Designing a nanobody against a peptidase C-terminal domain protein

The target is a peptidase C-terminal archaeal/bacterial domain-containing protein from the FCB group.

Target sequence: MRSNKTIGHNIFPASVLTIIMLLSCCGGESAGDEIATVIEETGAIESGDTRDPDHSDLAYDAYEFEAEAFDKVRIEVTTEGFSPLLKLVEVSTGAVIAEWDPVYGTDDALTYTIAGAGSYETRIYAIDDDTGAYDLTITVTP

Starting nanobody, numbered sequentially rather than by an antibody scheme: QVQLQESGGGLVQPGGSLRLSCAASGTTSRNYIMGWYRQAPGKERELVASIFNKNRTHYAESVEGRFTISRDNVKNTLYLQMNSLKPEDTAMYYCRDRGTNSWGQGTQVTVSS

Computed backbone of the complex, before any changes:
Amino acid sequence: MRSNKTIGHNIFPASVLTIIMLLSCCGGESAGDEIATVIEETGAIESGDTRDPDHSDLAYDAYEFEAEAFDKVRIEVTTEGFSPLLKLVEVSTGAVIAEWDPVYGTDDALTYTIAGAGSYETRIYAIDDDTGAYDLTITVTP
Amino acid sequence: QVQLQESGGGLVQPGGSLRLSCAASGTTSRNYIMGWYRQAPGKERELVASIFNKNRTHYAESVEGRFTISRDNVKNTLYLQMNSLKPEDTAMYYCRDRGTNSWGQGTQVTVSS
């Protein structure tokens, strides 16, 4: 029997943190007050990845990031070999606070406005236990 | 970017059938998810049917058993076979590629006695 359970936050690759200064064009005196944090991850869903018993025991990769209250989070993904599902988890509570499911919904990306400062976790799942590569982008805008 | 062109809409009597087509050109979906959506006057756009990896499908409850989504990967064409049409199926129907989140222009389906 293959173990599909992986516990913890050290499953996968190091995050790449990119700070992009969003400049307000034309007449803006507050240029530089809006700094987005962009995290870009390239990875793959594999059969040995951590599994989520609360979602059909599907394999997923997880990426932690920090955010402050009222930060706006946008999470986008492209994949090869599988159809994706995204969840956003509040680490302190373990609660799933948002999700994006392109099979059922109309939204382009997962979006959420942060209620409380702390650690958050983006999870990417492969639907129907498929495997494959992905590019994930997390944008946090104050 | 992908370009999507719907066709096959029209006027049909209740109980009739239509087959919608969506021709895709350009970059194909990397997420392997395409869908048909519809918008009736005064309503929000809603999912009708999705097709995803390994040609698995999902249908809105209101159309399940009457509509069939399919695709031809050689022709890069998505289809919606609509049978047993009802007046409440009247809407603008849109094709969508979820890899690029691109929409087509829409094709009108009108079911009227």
């Amino acid at each position: 029997m293959r173990s599909n359970k992986t516990i913890g936050h050290n499953i996968f690759p190091a995050s790449v943190l990119t700070i992009i200064m969003l400049l307000s064009c034309c007449g803006g005196e507050s240029a530089g007050d809006e700094i987005a944090t962009v995290i870009e991850e390239t990875g793959a869903i594999e059969s040995g990845d951590t599994r989520d018993p609360d979602h059909s025991d599907l394999a997923y990769d997880a990426y932690e990031f920090e955010a402050e209250a009222f930060d706006k989070v946008r999470i986008e993904v492209t994949t090869e070999g599988f159809s994706p599902l995204l969840k956003l988890v509040e680490v302190s509570t373990g609660a799933v606070i948002a999700e994006w499911d392109p099979v059922y919904g109309t939204d382009d990306a997962l979006t959420y406005t942060i209620a409380g400062a702390g650690s958050y976790e983006t999870r990417i799942y492969a639907i129907d236990d498929d495997t494959g590569a992905y590019d994930l982008t997390i944008t946090v805008t104050p | 970017q992908v370009q999507l062109q719907e066709s096959g809409g029209g006027l049909v009597q209740p109980g009739g059938s239509l087959r919608l087509s969506c021709a895709a050109s350009g970059t194909t979906s990397r997420n392997y998810i395409m869908g048909w959506y519809r918008q009736a006057p005064g309503k929000e756009r809603e999912l009708v049917a999705s097709i995803f990896n390994k040609n698995r499908t999902h249908y809105a409850e209101s159309v399940e058993g009457r509509f069939t989504i399919s695709r031809d990967n050689v022709k890069n064409t998505l289809y919606l076979q609509m049978n047993s049409l009802k007046p409440e199926d009247t809407a603008m129907y849109y094709c969508r590629d979820r890899g690029t989140n691109s929409w087509g222009q829409g094709t009108q389906v009108t079911v009227s006695s």

All structures and binding changes here are computational predictions, not measurements.

The first candidate is p.His58Ile/p.Gly99Met. In the starting binder, His58 of CDR2 rests against target Val103 and Tyr104, while Gly99 of CDR3 only grazes target Thr78. The pair is expected to strengthen the complex, and this candidate becomes the reference, the best design so far, on which further substitutions are made.

Ile58 keeps the contact with target Tyr104. Met99 lies against target Glu80 and Gly81, and its backbone hydrogen-bonds to Thr79 in a target strand. Anchoring CDR3 to that strand plausibly helps, but the whole pose shifts, and neither substitution can be credited alone.

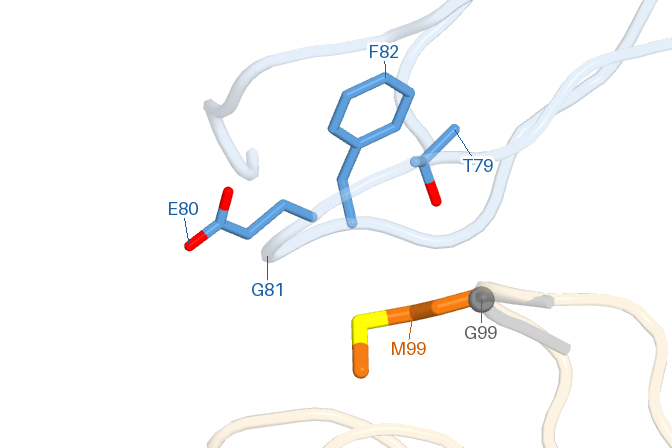
The p.Gly99Met site with the old binder overlaid on the new pose, showing the old residue in gray, the new in orange, and target Thr79 to Phe82 in blue. Here and below, any dashes link polar atoms that lie close in one sampled model; the text follows the consensus of the predictions, so the two can differ.

Next comes p.Ile33Gln/p.Arg98Val. Ile33 of CDR1 sits against target Phe82 and Ser83, and Arg98 of CDR3 hydrogen-bonds to that serine while lying along target Pro102 and Val103. What follows from these changes is a predicted impairment of binding, so neither is kept. Gln33 hydrogen-bonds to target Ser83, but Val98 reaches only target Pro102. The pose shifts, and binder Met99 loses its backbone pairing with target Thr79. The new polar contact may not repay these losses.

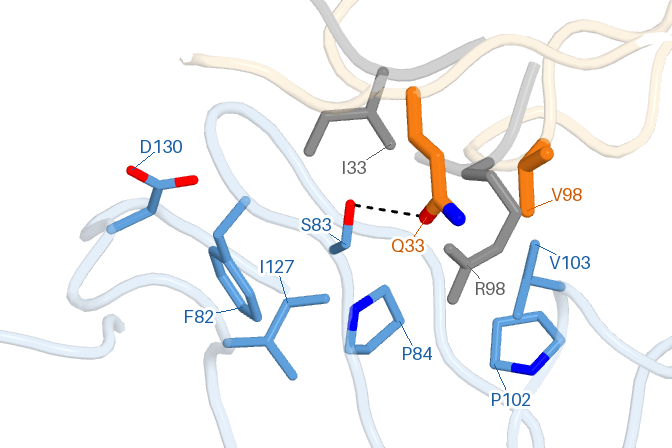
The p.Ile33Gln/p.Arg98Val substitutions near target Phe82, Ser83, Pro102 and Val103.

The candidate p.Arg96Asn/p.Met99Ile alters CDR3. Binder Arg96 hydrogen-bonds to the target backbone at Pro102, Gly105 and Asp107, while Met99 holds the target's Thr79 to Gly81 stretch. After these substitutions, the binder is predicted to bind far more loosely, and the reference stands. No reliable pose emerges. Asparagine is probably too short to span the loop as arginine does, though the branched isoleucine could also be responsible.

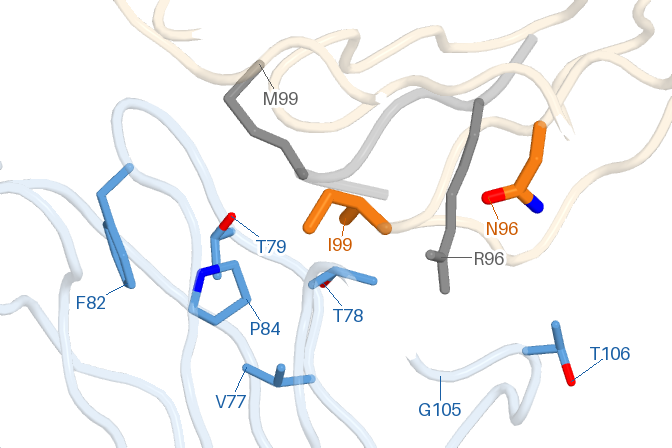
The p.Arg96Asn/p.Met99Ile substitutions with target Thr79, Phe82, Gly105 and Thr106.

In p.Tyr32Ala/p.Phe52Tyr, the binder residues replaced are Tyr32 of CDR1, which brushes target Gly81, and Phe52 of CDR2, which leans on target Val103. This pair is expected to weaken the complex and is set aside. Tyr52 still meets the valine, and Ala32 hardly reaches target Ser83. In the shifted pose, binder Ile33 and Ser50 gain contacts while Tyr37 and Asn53 lose hydrogen bonds to the target backbone, a trade that points to no single cause.

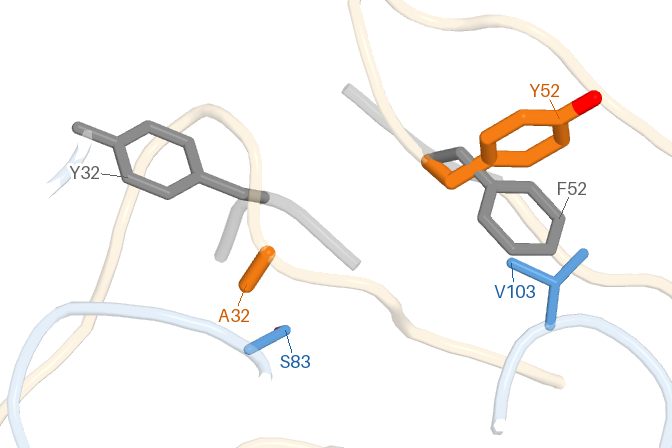
The p.Tyr32Ala/p.Phe52Tyr substitutions beside target Ser83 and Val103, with the old binder overlaid on the new pose.

The binder is next changed by p.Thr100Ile, at a CDR3 residue that only skims target Thr78. The computed result is impaired binding, so threonine stays. Ile100 is just as peripheral, and binder Arg96 and Trp103 even gain polar contacts with target Asp108. The contacts do not explain the decline.

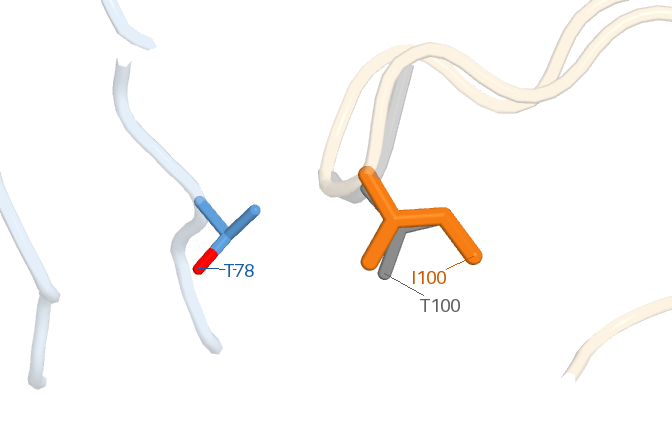
The p.Thr100Ile substitution beside target Thr78.

The candidate p.Asn53Asp/p.Arg98Pro involves two binder loops. Asn53 of CDR2 hydrogen-bonds to the target's Asp130 and Gly81 backbone, and Arg98 contacts target Ser83, Pro102 and Val103. With both replaced, modelled binding is much looser, and the candidate is dropped. Its placement is uncertain, but chemistry suggests two problems: aspartate would face another negative charge without asparagine's hydrogen-bond donor, and proline would restrict the CDR3 backbone.

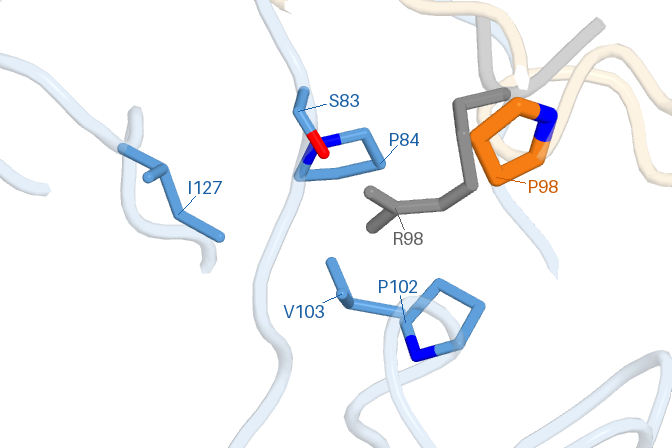
The p.Arg98Pro substitution near target Ser83, Pro102 and Val103, with the variant overlaid on the earlier pose.

With p.Arg56Gly/p.Asn101Gln, the changes fall on Arg56 of CDR2, which forms a salt bridge with target Asp128, and Asn101 of CDR3, which touches target Trp100 and hydrogen-bonds to the target's Asp108 backbone. The pair is expected to weaken the complex greatly and is not kept. The new contacts cannot be assigned with confidence. Glycine cannot make the salt bridge and may loosen CDR2, while the longer glutamine may misplace its amide.

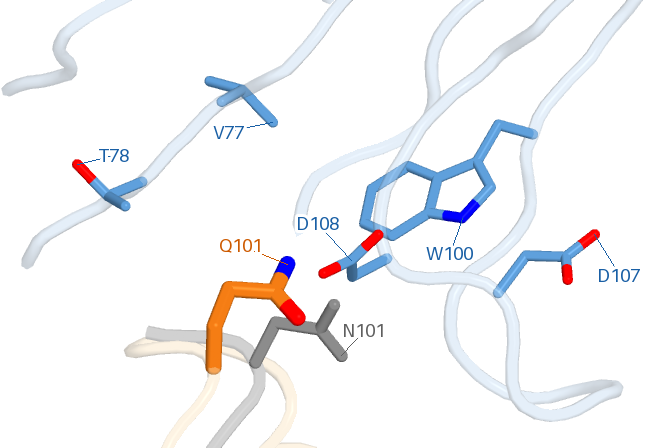
The p.Asn101Gln substitution among target Val77, Trp100 and Asp108.

The substitution p.Thr100Ser returns to the binder threonine at the fringe of target Thr78. What follows is a large predicted impairment, and the reference is unchanged. Ser100 makes the same glancing contact, so the interface offers no explanation. Since isoleucine also falls short, threonine's combination of branching and a hydroxyl may help shape CDR3.

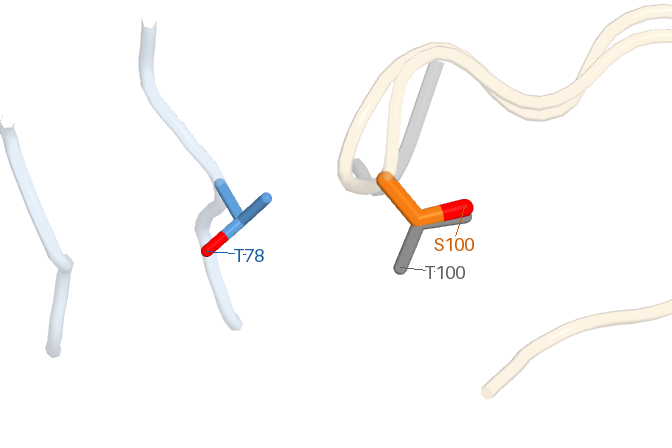
The p.Thr100Ser substitution beside target Thr78.

Next, p.Ile33Val removes one carbon from the binder side chain that rests on target Phe82 and Ser83. After this trim, the binder is predicted to bind far more loosely, so isoleucine remains. Val33 still touches the serine but no longer the phenylalanine. Reach across this target loop appears to matter, even when the chemistry hardly changes.

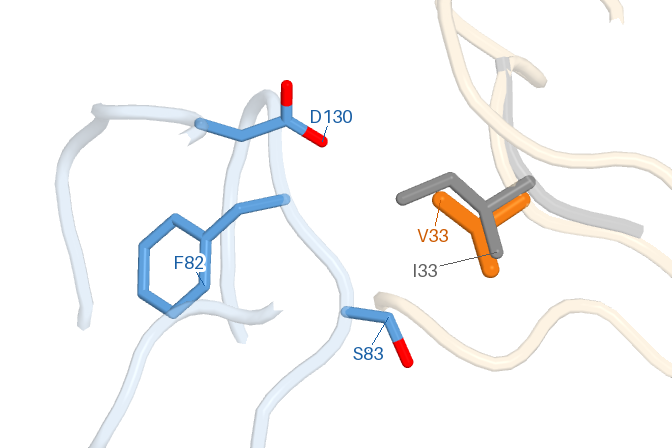
The p.Ile33Val substitution with target Phe82, Ser83 and Asp130.

In p.Arg30Lys/p.Met99Arg, both binder positions border target Glu80. Arg30 of CDR1 forms a salt bridge with it, and Met99 lies against it while pairing with the backbone of target Thr79. The complex is expected to be much weaker, and the candidate is discarded. There is no trustworthy pose to show why, but a nearby acid evidently does not guarantee that extra positive charge will help.

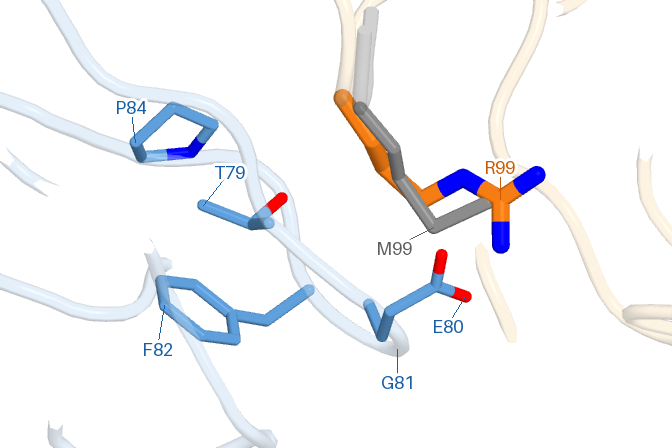
The p.Met99Arg substitution near target Thr79, Glu80, Gly81 and Phe82.

The binder is then changed by p.Ile33Leu/p.Asn101Asp. Ile33 contacts target Phe82 and Ser83, and Asn101 sits against target Trp100 and Asp108. Computed binding is severely impaired, so neither change carries forward. With no dependable pose, the reasons are conjecture: the new aspartate may repel target Asp108, and leucine's different branching may fit the loop poorly.

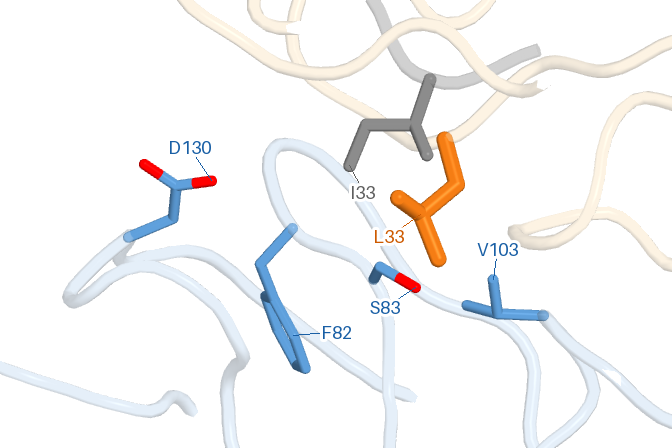
The p.Ile33Leu substitution near target Phe82, Ser83, Val103 and Asp130, with the variant overlaid on the earlier pose.

The candidate p.Arg98Tyr/p.Met99Asn replaces neighbors in CDR3. Arg98 hydrogen-bonds to target Ser83 and covers target Pro102 and Val103, while Met99 runs along target Thr79 to Gly81. After these substitutions, the binder is predicted to bind tighter, and it becomes the reference.

Tyr98 lies on the same proline and valine, a nonpolar surface that should suit a ring. Asn99 preserves the backbone pairing with target Thr79 and uses its side chain to hydrogen-bond to that threonine and to the target's Phe82 backbone. Nearby, binder Asn101 switches its hydrogen bond from the backbone of target Asp108 to that of Val77. Either substitution, or both, could supply the gain.

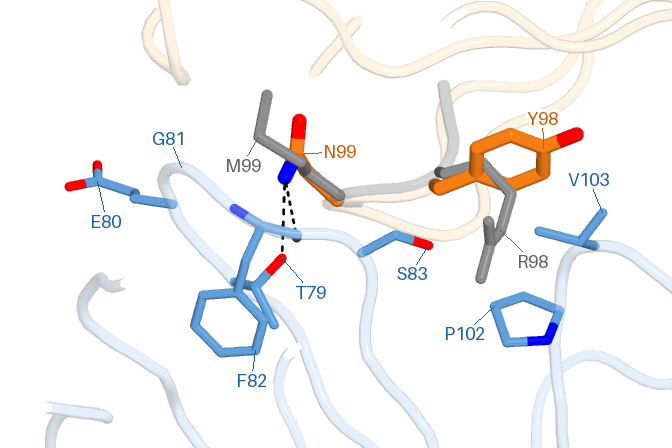
The p.Arg98Tyr/p.Met99Asn substitutions with target Thr79 to Ser83, Pro102 and Val103.

Next, p.Tyr98Phe removes the hydroxyl from the binder ring lying on target Pro102 and Val103. This is expected to weaken the complex, so tyrosine stays. Phe98 keeps those contacts, and binder Ile33 regains one with target Ser83. The hydroxyl seems useful, although no modelled hydrogen bond to the target accounts for it.

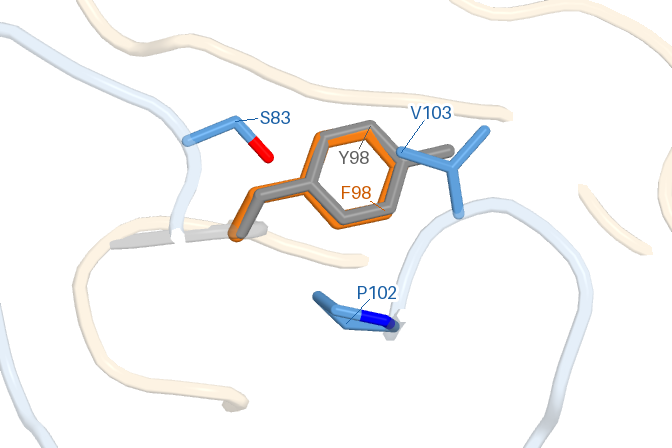
The p.Tyr98Phe substitution beside target Ser83, Pro102 and Val103.

The substitution p.Asn101Ile replaces the binder asparagine that now touches target Trp100 and hydrogen-bonds to the backbone of target Val77. What follows is a predicted enhancement of binding, and this candidate takes over as the reference.

Ile101 gives up the hydrogen bond and nestles against target Trp100, Pro102 and Asp108. That aspartate also gains a salt bridge from binder Arg96 and a hydrogen bond from binder Trp103. The same polar contacts appear with p.Thr100Ile without a net benefit, so the likelier explanation is a hydrophobic fit against the tryptophan and proline rings.

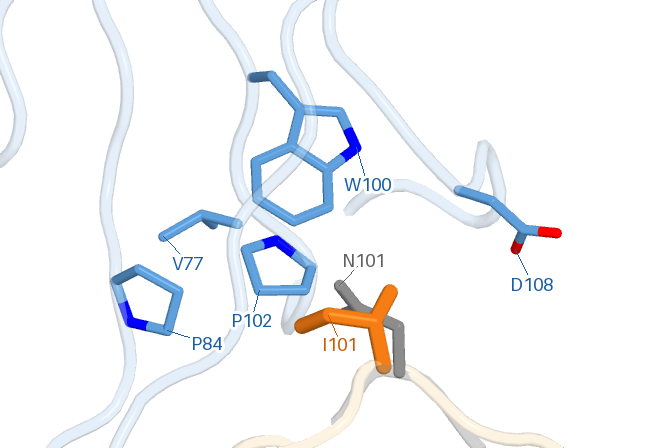
The p.Asn101Ile substitution among target Val77, Trp100, Pro102 and Asp108.

The candidate p.Asn53Asp/p.Arg56Leu alters CDR2, where Asn53 hydrogen-bonds to target Gly81 and Asp130, and Arg56 pairs with target Asp128. After the change, the binder is predicted to hold far more loosely, and the reference stands. No convincing pose is found. Adding a negative charge and removing a positive one probably both work against this acidic target loop, in line with the earlier candidates that alter these positions.

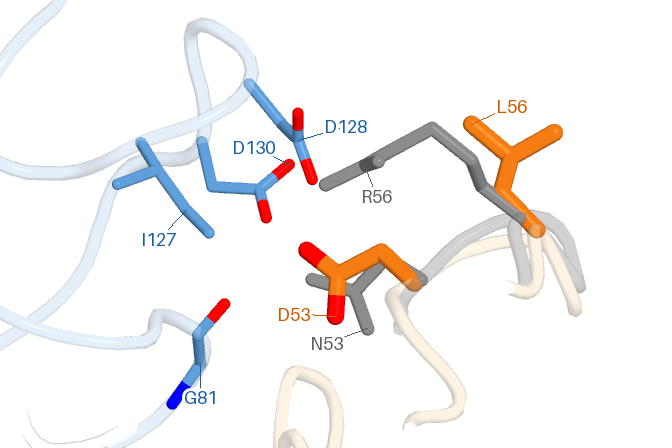
The p.Asn53Asp/p.Arg56Leu substitutions near target Gly81, Asp128 and Asp130, with the variant overlaid on the earlier pose.

In p.Phe52Tyr/p.Ile101Leu, binder Phe52 starts against target Val103 and Ile127, and Ile101 against target Trp100, Pro102 and Asp108. The pair is expected to weaken the complex sharply and is not adopted. Both new residues keep those partners, and Tyr52 adds target Ser83. However, binder Tyr98 loses that serine and Arg96 loses its salt bridge. Small changes in shape may be disturbing neighbors, though the blame cannot be divided.

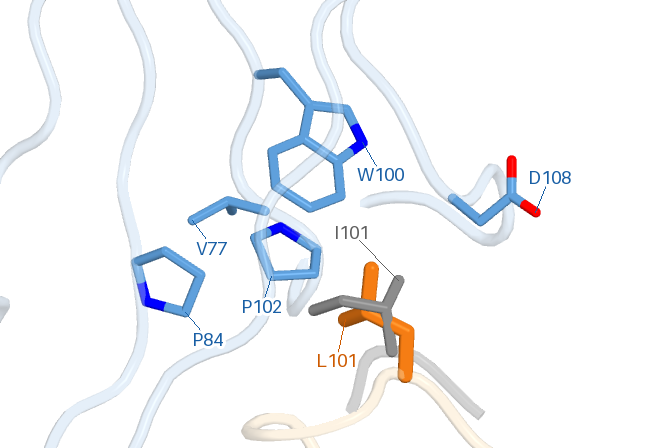
The p.Ile101Leu substitution with target Trp100, Pro102 and Asp108.

The binder is next changed by p.Tyr98Arg/p.Thr100Leu. Tyr98 covers target Ser83, Pro102 and Val103, while Thr100 scarcely meets target Thr78. The computed consequence is a large impairment, and both substitutions are dropped. The binder cannot be placed reliably. Arginine at 98 is compatible with earlier references, and other replacements of Thr100 fare poorly alone, so leucine is a reasonable suspect, though losing the ring may also cost.

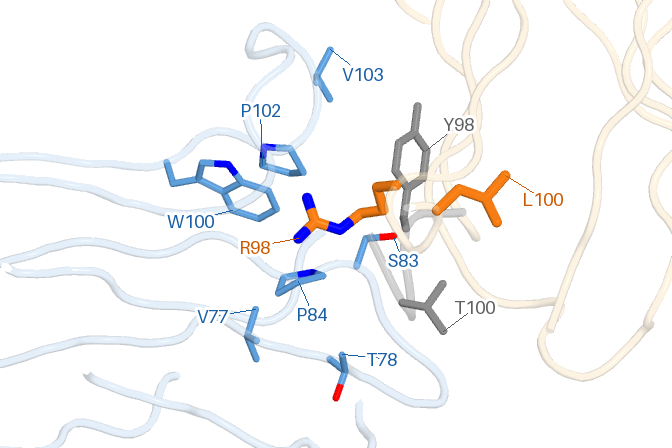
The p.Tyr98Arg/p.Thr100Leu substitutions near target Thr78, Ser83, Pro102 and Val103.

The substitution p.Ile33Trp enlarges the binder side chain resting on target Phe82 and Ser83. Afterward, the binder is predicted to bind about as before, and the reference keeps isoleucine. Trp33 retains those contacts, reaches target Gly81 and hydrogen-bonds to target Asp130. Binder Asn53 meanwhile loses its hydrogen bond to that glycine, so gains and losses may cancel.

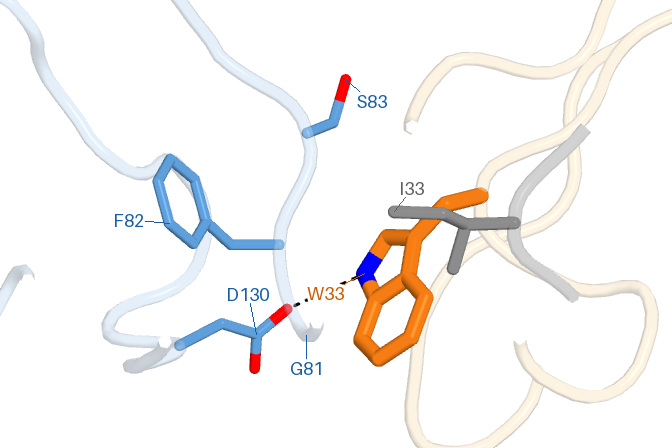
The p.Ile33Trp substitution with target Gly81, Phe82, Ser83 and Asp130.

The best design overall carries p.His58Ile/p.Arg98Tyr/p.Gly99Asn/p.Asn101Ile. It is predicted to bind far better than the starting nanobody, and its interface is modelled with confidence.

Final sequence: QVQLQESGGGLVQPGGSLRLSCAASGTTSRNYIMGWYRQAPGKERELVASIFNKNRTIYAESVEGRFTISRDNVKNTLYLQMNSLKPEDTAMYYCRDYNTISWGQGTQVTVSS

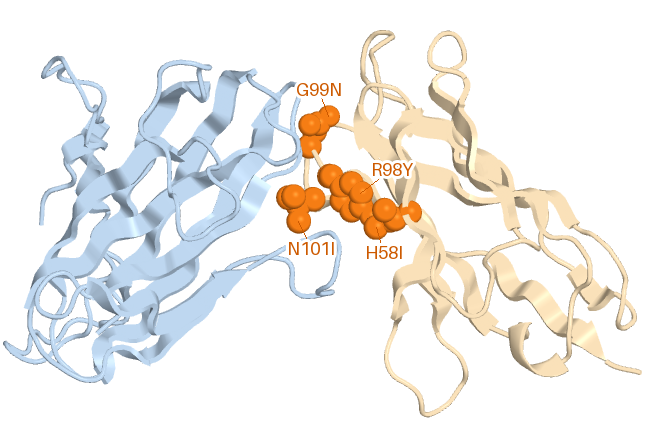
The final complex, with the target in pale blue, the binder in pale orange and side chains that differ from the start as orange spheres.

Against this target, the predictions favor a CDR3 that combines hydrogen bonds to exposed backbone with close nonpolar packing. Binder Arg96 offers a long, positive side chain to the target's Pro102 to Asp108 loop. Position 98 does better with tyrosine than phenylalanine over target Pro102 and Val103. Asn99 ties the binder to target Thr79 and Phe82, and isoleucine at 101, against target Trp100 and Pro102, is the one improvement shown by a substitution made alone.

Around that core, the favored binder has a hydrophobic residue at 33 that reaches target Phe82, either isoleucine or tryptophan. Binder Phe52, Ile58 and the framework's Tyr37 and Leu47 cover target Val103 and Tyr104, while framework Arg45 and Trp103 meet target Thr106. A neutral hydrogen-bond donor at 53 and a positive charge at 56 complement target Asp130 and Asp128.

The predictions argue against placing acids at binder positions 53 or 101 and against removing Arg56 or Arg96, although that evidence comes from paired substitutions. Single substitutions warn more directly against shortening Ile33 to valine or replacing Thr100, a binder residue that matters to predicted binding while hardly touching the target.